# A minibinder against a bacterial acyltransferase

Our target is 1-acyl-sn-glycerol-3-phosphate acyltransferase, an enzyme of phospholipid synthesis, from a Spirochaetaceae bacterium.

Here is its sequence, possibly a single domain of the protein: MSYLERFVNATVRALFRLVYIMDIDELQTLPPHGPGIILTNHTSNLEGPAYYVFMQPRPTTALGKIELWGNVATRFFMRLWGIIPVSRGKADTRAMRRCVRALDRGHFLGMAPEGTRSISESLQRAHPGVALLATMRRVPVYPIVHWGFRGAGACLRRLRRSRVVFRAGRPFYVKAAADSESRPSASELRAITDEMMYQIAHLLPEQMRGHYSDLSRATTDHLEFIDRPRAGTT

And here is our starting binder, 71 residues long: EDDFEDFIEEAIEKIFQLFEEMFEGAQNGDDDEEMRKSFKAVYEIMKELYKRRGIDDPDFLDFEALFEEIE

Backbone model:
Amino acid sequence: MSYLERFVNATVRALFRLVYIMDIDELQTLPPHGPGIILTNHTSNLEGPAYYVFMQPRPTTALGKIELWGNVATRFFMRLWGIIPVSRGKADTRAMRRCVRALDRGHFLGMAPEGTRSISESLQRAHPGVALLATMRRVPVYPIVHWGFRGAGACLRRLRRSRVVFRAGRPFYVKAAADSESRPSASELRAITDEMMYQIAHLLPEQMRGHYSDLSRATTDHLEFIDRPRAGTT
Amino acid sequence: EDDFEDFIEEAIEKIFQLFEEMFEGAQNGDDDEEMRKSFKAVYEIMKELYKRRGIDDPDFLDFEALFEEIE
């Protein structure tokens, strides 16, 4: 990594600390290297940069809208942070292949199964792309949620920092299909997706659970939990 | 109150303008002195921001150490 890239990332970390109280201890419990899928909610344009700069030196990749490459400055930061461009509303086989390649190279891959930033900050019905990826590559899925990026202006007006919180859940694998050469059905992918989403829903405050608010409907039939205690948990 | 929020927003905007200039200069193989001036400009802005806030933070200390290594 060049001195310029290191300087930019150090500056961005310091800016986050200036604006926010960053409660990142649970984010730091991730292994020193991948591969793995970081399964997360999406509430702000700032969470991607935060993951990237606070997870270093872990190699991290994420998806971003192709429209962000239209601005020269935005394009530069997307390249700096290794964001994979994705087209909206189209089958994006190229983006999926890049995701698989990132996992094969040992990267952490940040994915928000909702597909779009939630205006209400609560979970939306998720798309099955993350479940499909997790069935194509047997890698750990790390549930990690966040809140608190919104409201910085109000806190700054009161000479305060708003608190950004990260919470990590129990990591898991997605179970293989009964026949490892069979592709999951659409209904099976939906079931897997919903089970994965409940694993991030229960980490969130109740008002942020949205579409996945009824935790009594959570099942884990397609999940194989990894029994390794995280630091600071019992 | 409003003064600090406006100050930090203007400072952040300036920092990102400087980042863009530094990356363009690096691609063009421009003078190391111009790059150094831009690094110093970002450093001085960040130092003023932290001074006004009165915060001690390990990530700011890491930022300062990296700037001094570049110097």
């Amino acid at each position: 990594m060049s001195y310029l890239e290191r300087f930019v990332n150090a500056t961005v970390r310091a800016l986050f600390r200036l604006v926010y109280i960053m409660d990142i201890d649970e984010l730091q419990t991730l292994p020193p290297h991948g591969p793995g899928i970081i399964l997360t909610n999406h509430t702000s344009n700032l969470e991607g940069p935060a993951y990237y700069v606070f997870m270093q030196p872990r190699p991290t990749t994420a998806l971003g809208k192709i429209e962000l490459w239209g601005n020269v400055a935005t394009r530069f930061f997307m390249r700096l942070w290794g964001i994979i461009p994705v087209s909206r509303g189209k089958a994006d086989t190229r983006a999926m292949r890049r995701c698989v390649r990132a996992l094969d190279r040992g990267h952490f891959l940040g994915m928000a199964p909702e597909g779009t930033r939630s205006i209400s900050e609560s979970l939306q019905r998720a798309h099955p792309g993350v479940a499909l990826l997790a069935t194509m590559r047997r890698v750990p899925v790390y549930p990690i949620v966040h809140w608190g990026f919104r409201g910085a202006g109000a806190c700054l007006r009161r000479l305060r920092r708003s608190r950004v919180v990260f919470r990590a859940g129990r990591p898991f694998y997605v179970k293989a299909a009964a026949d490892s050469e069979s592709r999951p059905s659409a209904s099976e992918l939906r079931a897997i997706t919903d089970e994965m989403m409940y694993q991030i829903a229960h980490l969130l405050p109740e008002q942020m659970r949205g579409h996945y608010s009824d935790l009594s409907r959570a099942t884990t039939d397609h999940l194989e939990f990894i029994d390794r205690p995280r630091a600071g948990t019992t | 109150e409003d003064d600090f929020e406006d100050f930090i927003e203007e400072a952040i905007e300036k920092i990102f303008q400087l980042f863009e200039e530094m990356f363009e200069g690096a691609q063009n193989g421009d003078d190391d002195e111009e790059m150094r001036k831009s690094f110093k400009a970002v450093y001085e802005i960040m130092k003023e921001l932290y001074k006004r806030r009165g915060i001690d933070d390990p990530d700011f200390l890491d930022f300062e150490a990296l700037f001094e290594e570049i110097e």

The site centers on the target's first helix, from Tyr3 to Leu18, which carries both hydrophobic side chains and arginines. Phe76 and Phe77 flank it, as does a stretch from Gly153 to Arg161. Every structure and outcome we discuss comes from a prediction model, and none is measured.

Each variant is compared with the baseline, the best design so far. The residues we mutate always belong to the binder.

## Around the target's first helix

We begin with Leu66 to Phe, and predicted affinity falls. The leucine, in the binder's third helix, lies against the target's Tyr3, Arg6 and Phe7. The ring loses Tyr3, so it may fit this spot less well.

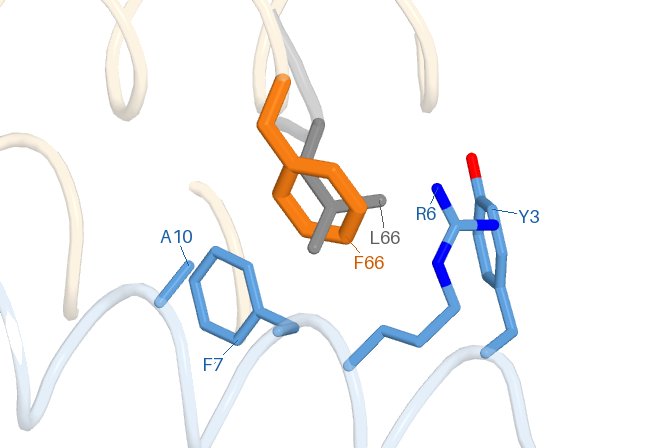
Leu66 to Phe beside Tyr3, Arg6 and Phe7, with the old side chain in gray, the new in orange and target residues in blue. In every panel, a dashed line is a polar contact in that particular model; the text goes by what most predictions agree on, which may be fewer bonds.

Next, Phe39 to Met, in the second helix, leaves predicted affinity about level. Methionine covers the target's Leu4 and Phe7 just as the ring does, suggesting that a flexible hydrophobic chain is enough. We keep the baseline.

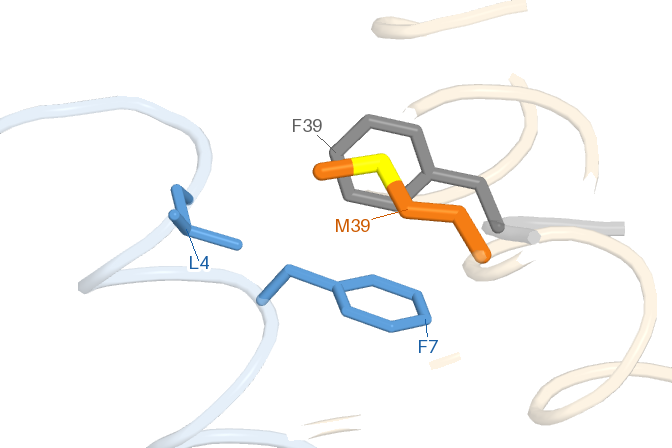
Phe39 to Met near the target's Leu4 and Phe7.

Now take Gln27 to Arg, Leu49 to Phe and Phe60 to Trp together. This variant is expected to be a much weaker binder. Position 49 adds the target's Leu15 to its contact with Leu18, but Trp60 loses a faint touch on the target's Ala14. Arg27, replacing an unengaged glutamine, lands near the target's Arg79. Repulsion is plausible, though we cannot separate the mutations.

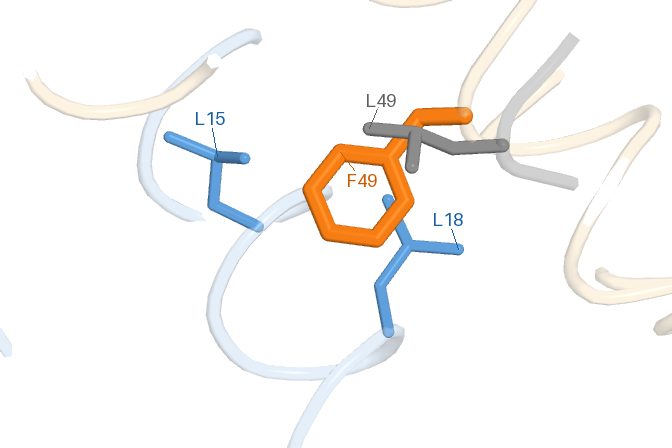
Leu49 to Phe with the target's Leu15 and Leu18.

Asp57 to Phe is computed to be strongly unfavorable. This loop aspartate forms a salt bridge with the target's Arg17, whereas phenylalanine finds no lasting partner. We have probably traded a useful charge for an exposed hydrophobic ring.

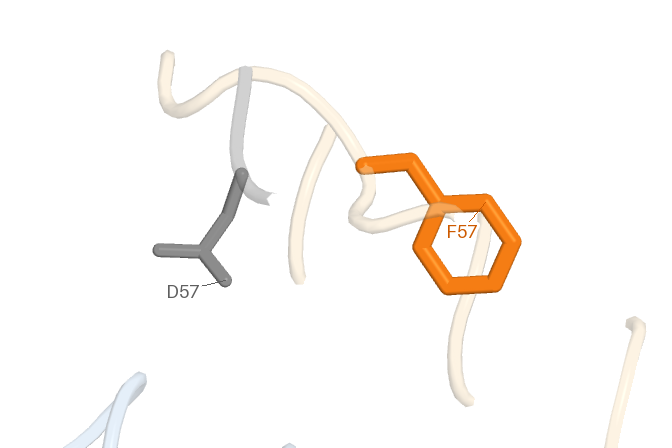
Asp57 to Phe, with the old binder overlaid on the new pose.

Combine Glu1 to Tyr, Asp2 to Asn and Phe63 to Ile, and the design is less likely to bind, by the model. Position 1 stays unengaged, while position 2 moves from grazing the target's Arg157 to meeting Leu159. Isoleucine keeps the ring's target partners, Phe7, Ala10 and Thr11, so the contacts offer no clear explanation.

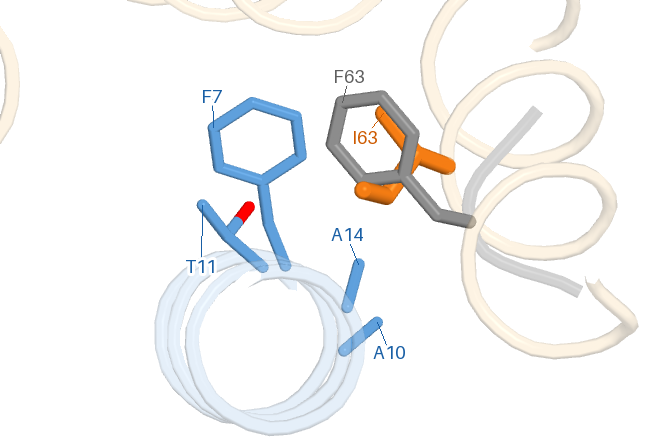
Phe63 to Ile against the target's Phe7, Ala10, Thr11 and Ala14.

## The aromatic patch and its surroundings

What about Phe16 to Leu, Phe19 to Leu and Phe39 to Leu? Together they are predicted to destabilize the complex. Position 16 still reaches the target's Phe77. Position 19 keeps the target's Phe7, Val8 and Thr11 but trades Phe77 for Phe76, and position 39 lets go of the target's Leu4. The smaller side chains may collectively fill this surface less well.

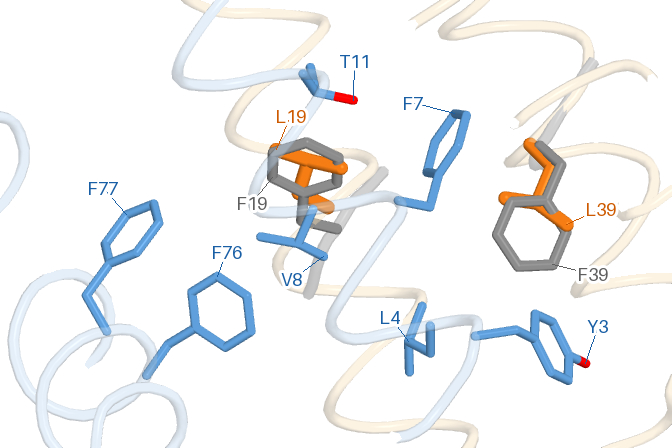
Phe19 to Leu and Phe39 to Leu near the target's Leu4, Phe7, Phe76 and Phe77.

With Phe16 to Met alone, predicted affinity hardly moves. Either side chain reaches from the binder's first helix to the target's Phe77, so a ring seems optional here. The baseline stands.

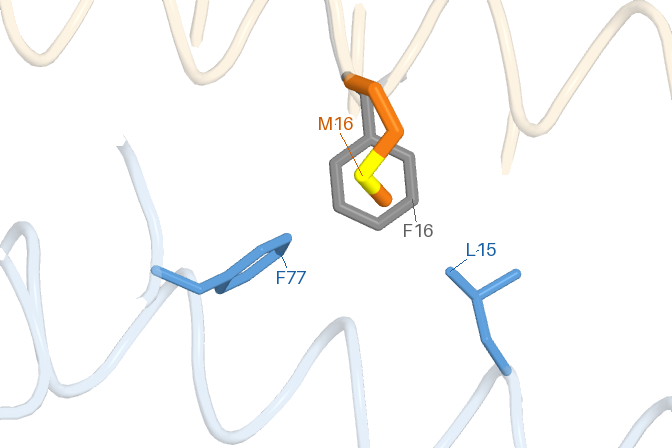
Phe16 to Met with the target's Leu15 and Phe77.

Glu1 to Met, Ile12 to Met and Phe63 to Lys give what is expected to be a weaker binder. Met1 picks up the target's Leu159, and position 12 still only brushes Leu15. Lys63 gives up the target's Phe7, Ala10 and Thr11. A charge would suit that largely nonpolar patch poorly, but this variant does not isolate it.

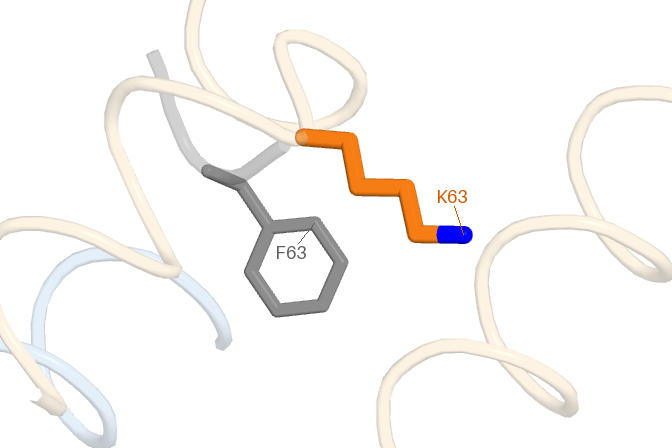
Phe63 to Lys, with the old binder superimposed on the new pose.

## The arginines and the edges of the site

For Asp59 to Pro, predicted affinity drops. The aspartate, in the third helix, pairs with the target's Arg13 and Arg17. Proline holds neither, and the binder's Asp57 loses Arg17 too. The missing charge is a likely cause, though proline may also disturb the backbone.

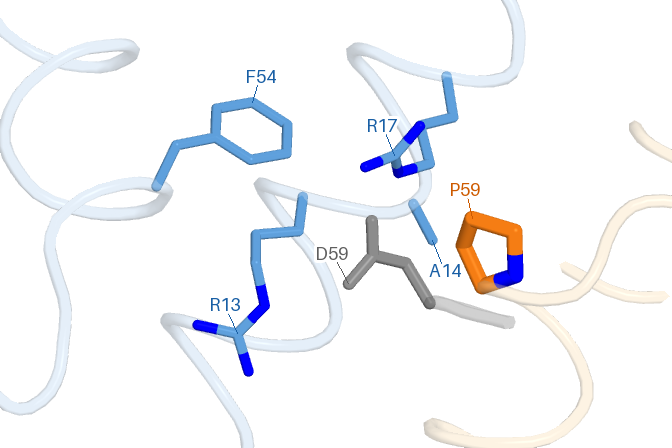
Asp59 to Pro near the target's Arg13, Ala14 and Arg17.

Phe4 to Leu is computed to be roughly neutral. The ring rests on the target's Leu156 and Leu159, while leucine only skims Leu159. This edge contact apparently contributes little, and we retain the baseline.

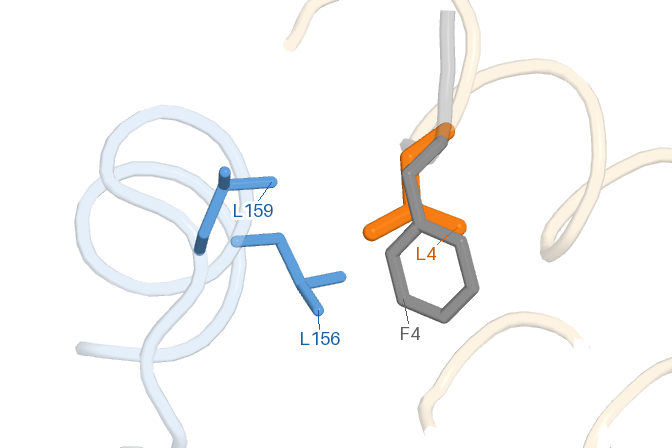
Phe4 to Leu beside the target's Leu156 and Leu159.

Phe19 to Trp makes binding less likely, by the model. Tryptophan keeps the target's Val8, Thr11 and Phe77, but exchanges Phe7 for Val12. Perhaps the larger ring cannot settle as well between the target's helices.

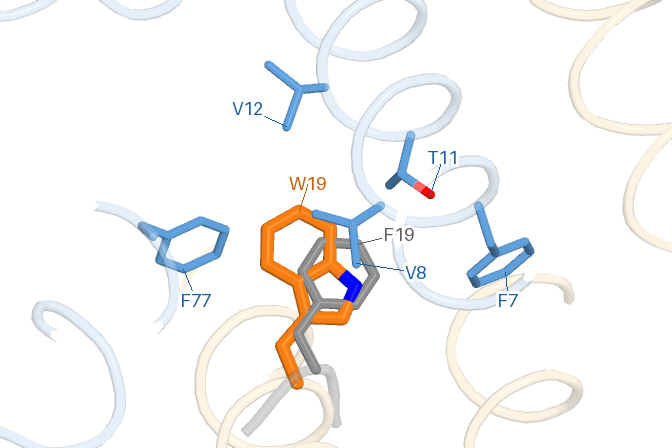
Phe19 to Trp among the target's Phe7, Val8, Thr11, Val12 and Phe77.

Tyr43 to His leaves predicted affinity essentially unchanged. The tyrosine, in the second helix, only grazes the target's Phe7, so there seems little to lose when histidine makes no regular contact. The baseline stays.

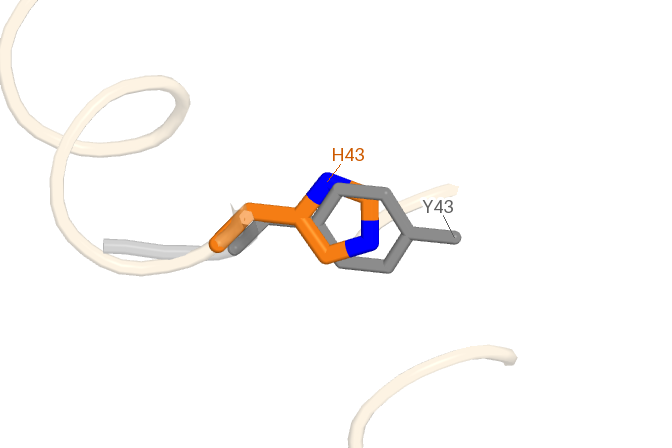
Tyr43 to His on the binder.

Now Arg53 to Met, which is predicted to stabilize the complex. The arginine, at the end of the second helix, touches the target's Leu18 and hydrogen bonds to the backbone of Leu159, but sits close to the positive Arg161. Methionine gives up that bond and nestles among the target's Leu18, Leu156 and Leu159. Better hydrophobic packing and relief of repulsion probably both help. This becomes our baseline.

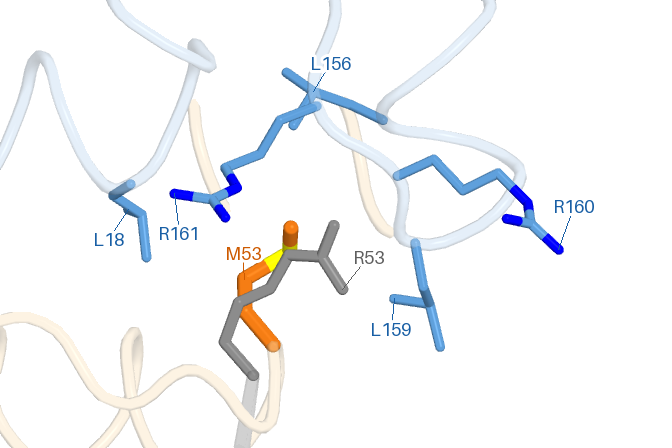
Arg53 to Met with the target's Leu18, Leu156, Leu159, Arg160 and Arg161.

## From Tyr3 to Phe76 on the target

On that background, Met22 to Tyr, Met46 to Phe and Leu66 to Tyr are computed to be highly unfavorable. In the baseline, Met22 meets the target's Leu4, Met46 covers Thr11, Ala14 and Leu15, and Leu66 lies along Tyr3, Arg6 and Phe7. The model cannot place the variant reliably, so we cannot read its contacts. Crowding by the added rings is only a guess.

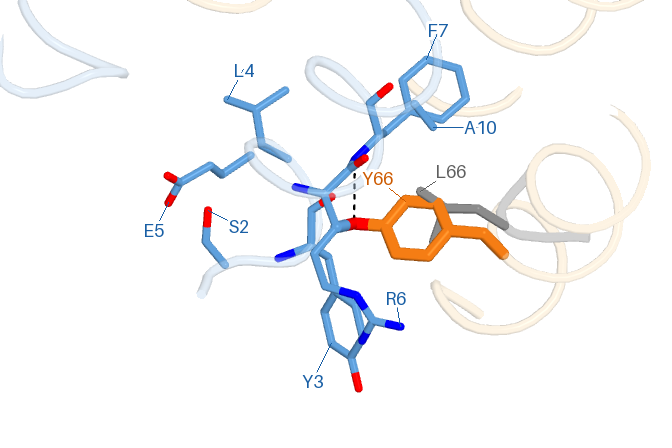
Leu66 to Tyr near the target's Tyr3, Arg6 and Phe7.

With Phe16 to Ile, Phe23 to Gln and Ile70 to Tyr, predicted affinity rises. Phe16 has no consistent partner in this baseline, whereas isoleucine reaches the target's Ala73 and Phe77. Position 23 keeps the target's Phe76 and drops Arg79, and position 70 keeps Tyr3 and drops Phe7. The binder's Leu66 also gains a backbone hydrogen bond to the target's Tyr3. The fit may be better at both edges, but no single mutation can take the credit. All three join the baseline.

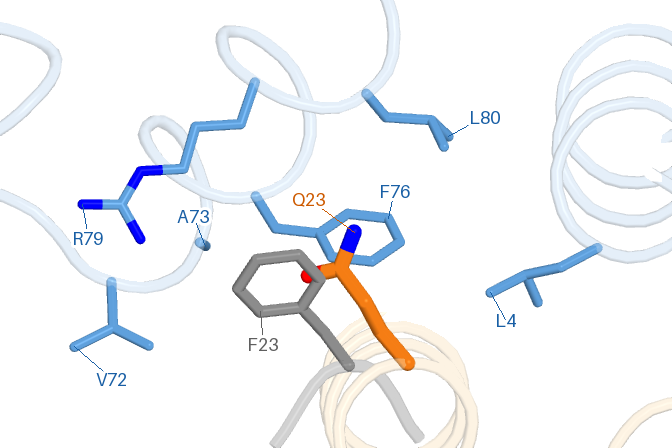
Phe23 to Gln near the target's Val72, Ala73, Phe76 and Arg79.

Phe39 to Met, Asp59 to Asn and Glu69 to Asn together are predicted to destabilize the complex. Met39 keeps the target's Phe7 but loses Tyr3 and Leu4. The asparagines give up salt bridges to the target's Arg17 and Arg6, although Asn69 gains a backbone hydrogen bond to Tyr3. The binder's Asp57 releases Arg17 as well. Since Met39 alone is tolerated on the earlier background, the lost charges are the likelier cause.

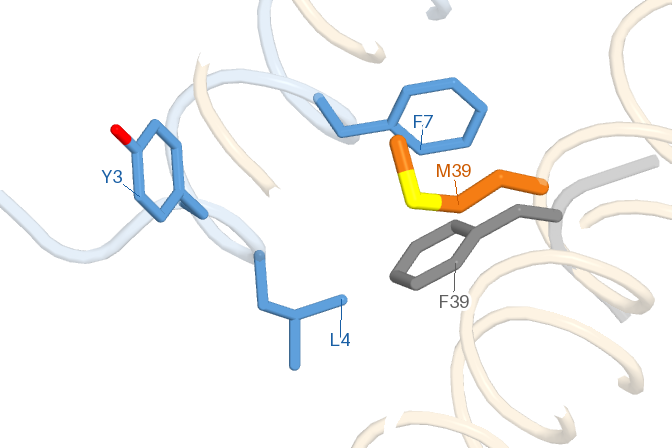
Phe39 to Met with the target's Tyr3, Leu4 and Phe7.

## What this surface asks of a binder

Our best design carries Phe16 to Ile, Phe23 to Gln, Arg53 to Met and Ile70 to Tyr. It is expected to be a stronger binder than the start, and the model is confident of its interface.

Its sequence is: EDDFEDFIEEAIEKIIQLFEEMQEGAQNGDDDEEMRKSFKAVYEIMKELYKRMGIDDPDFLDFEALFEEYE

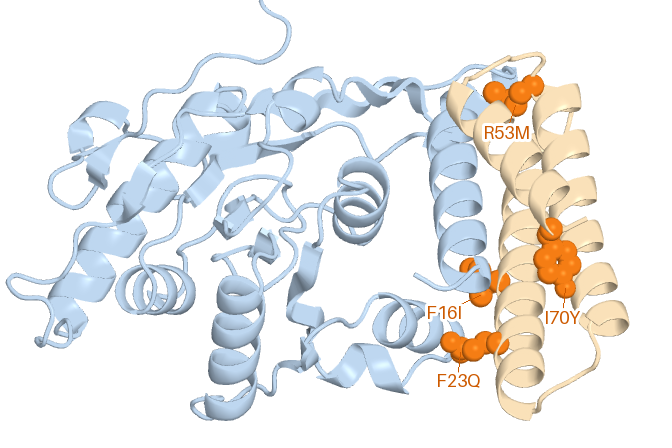
The final complex, with the target in pale blue, the binder in pale orange and the changed side chains as orange spheres.

So what do the predictions favor? First, hydrophobic cover for the target's first helix, supplied by the binder's Phe19, Phe39, Met46, Phe63 and Leu66. Second, acids facing the target's arginines, above all Asp57 and Asp59 near Arg17. The binder's Glu69 and Glu5 likewise pair with the target's Arg6 and Arg157, though neither is tested alone. Third, a neutral, hydrophobic side chain at binder position 53, among the target's leucines.

Binder positions 4, 16, 39 and 43 tolerate some change, and Ile16, Gln23 and Tyr70 are favored as a set. The predictions argue against enlarging Phe19 or Leu66, removing the acids near the target's Arg17, or placing positive charge beside its arginines.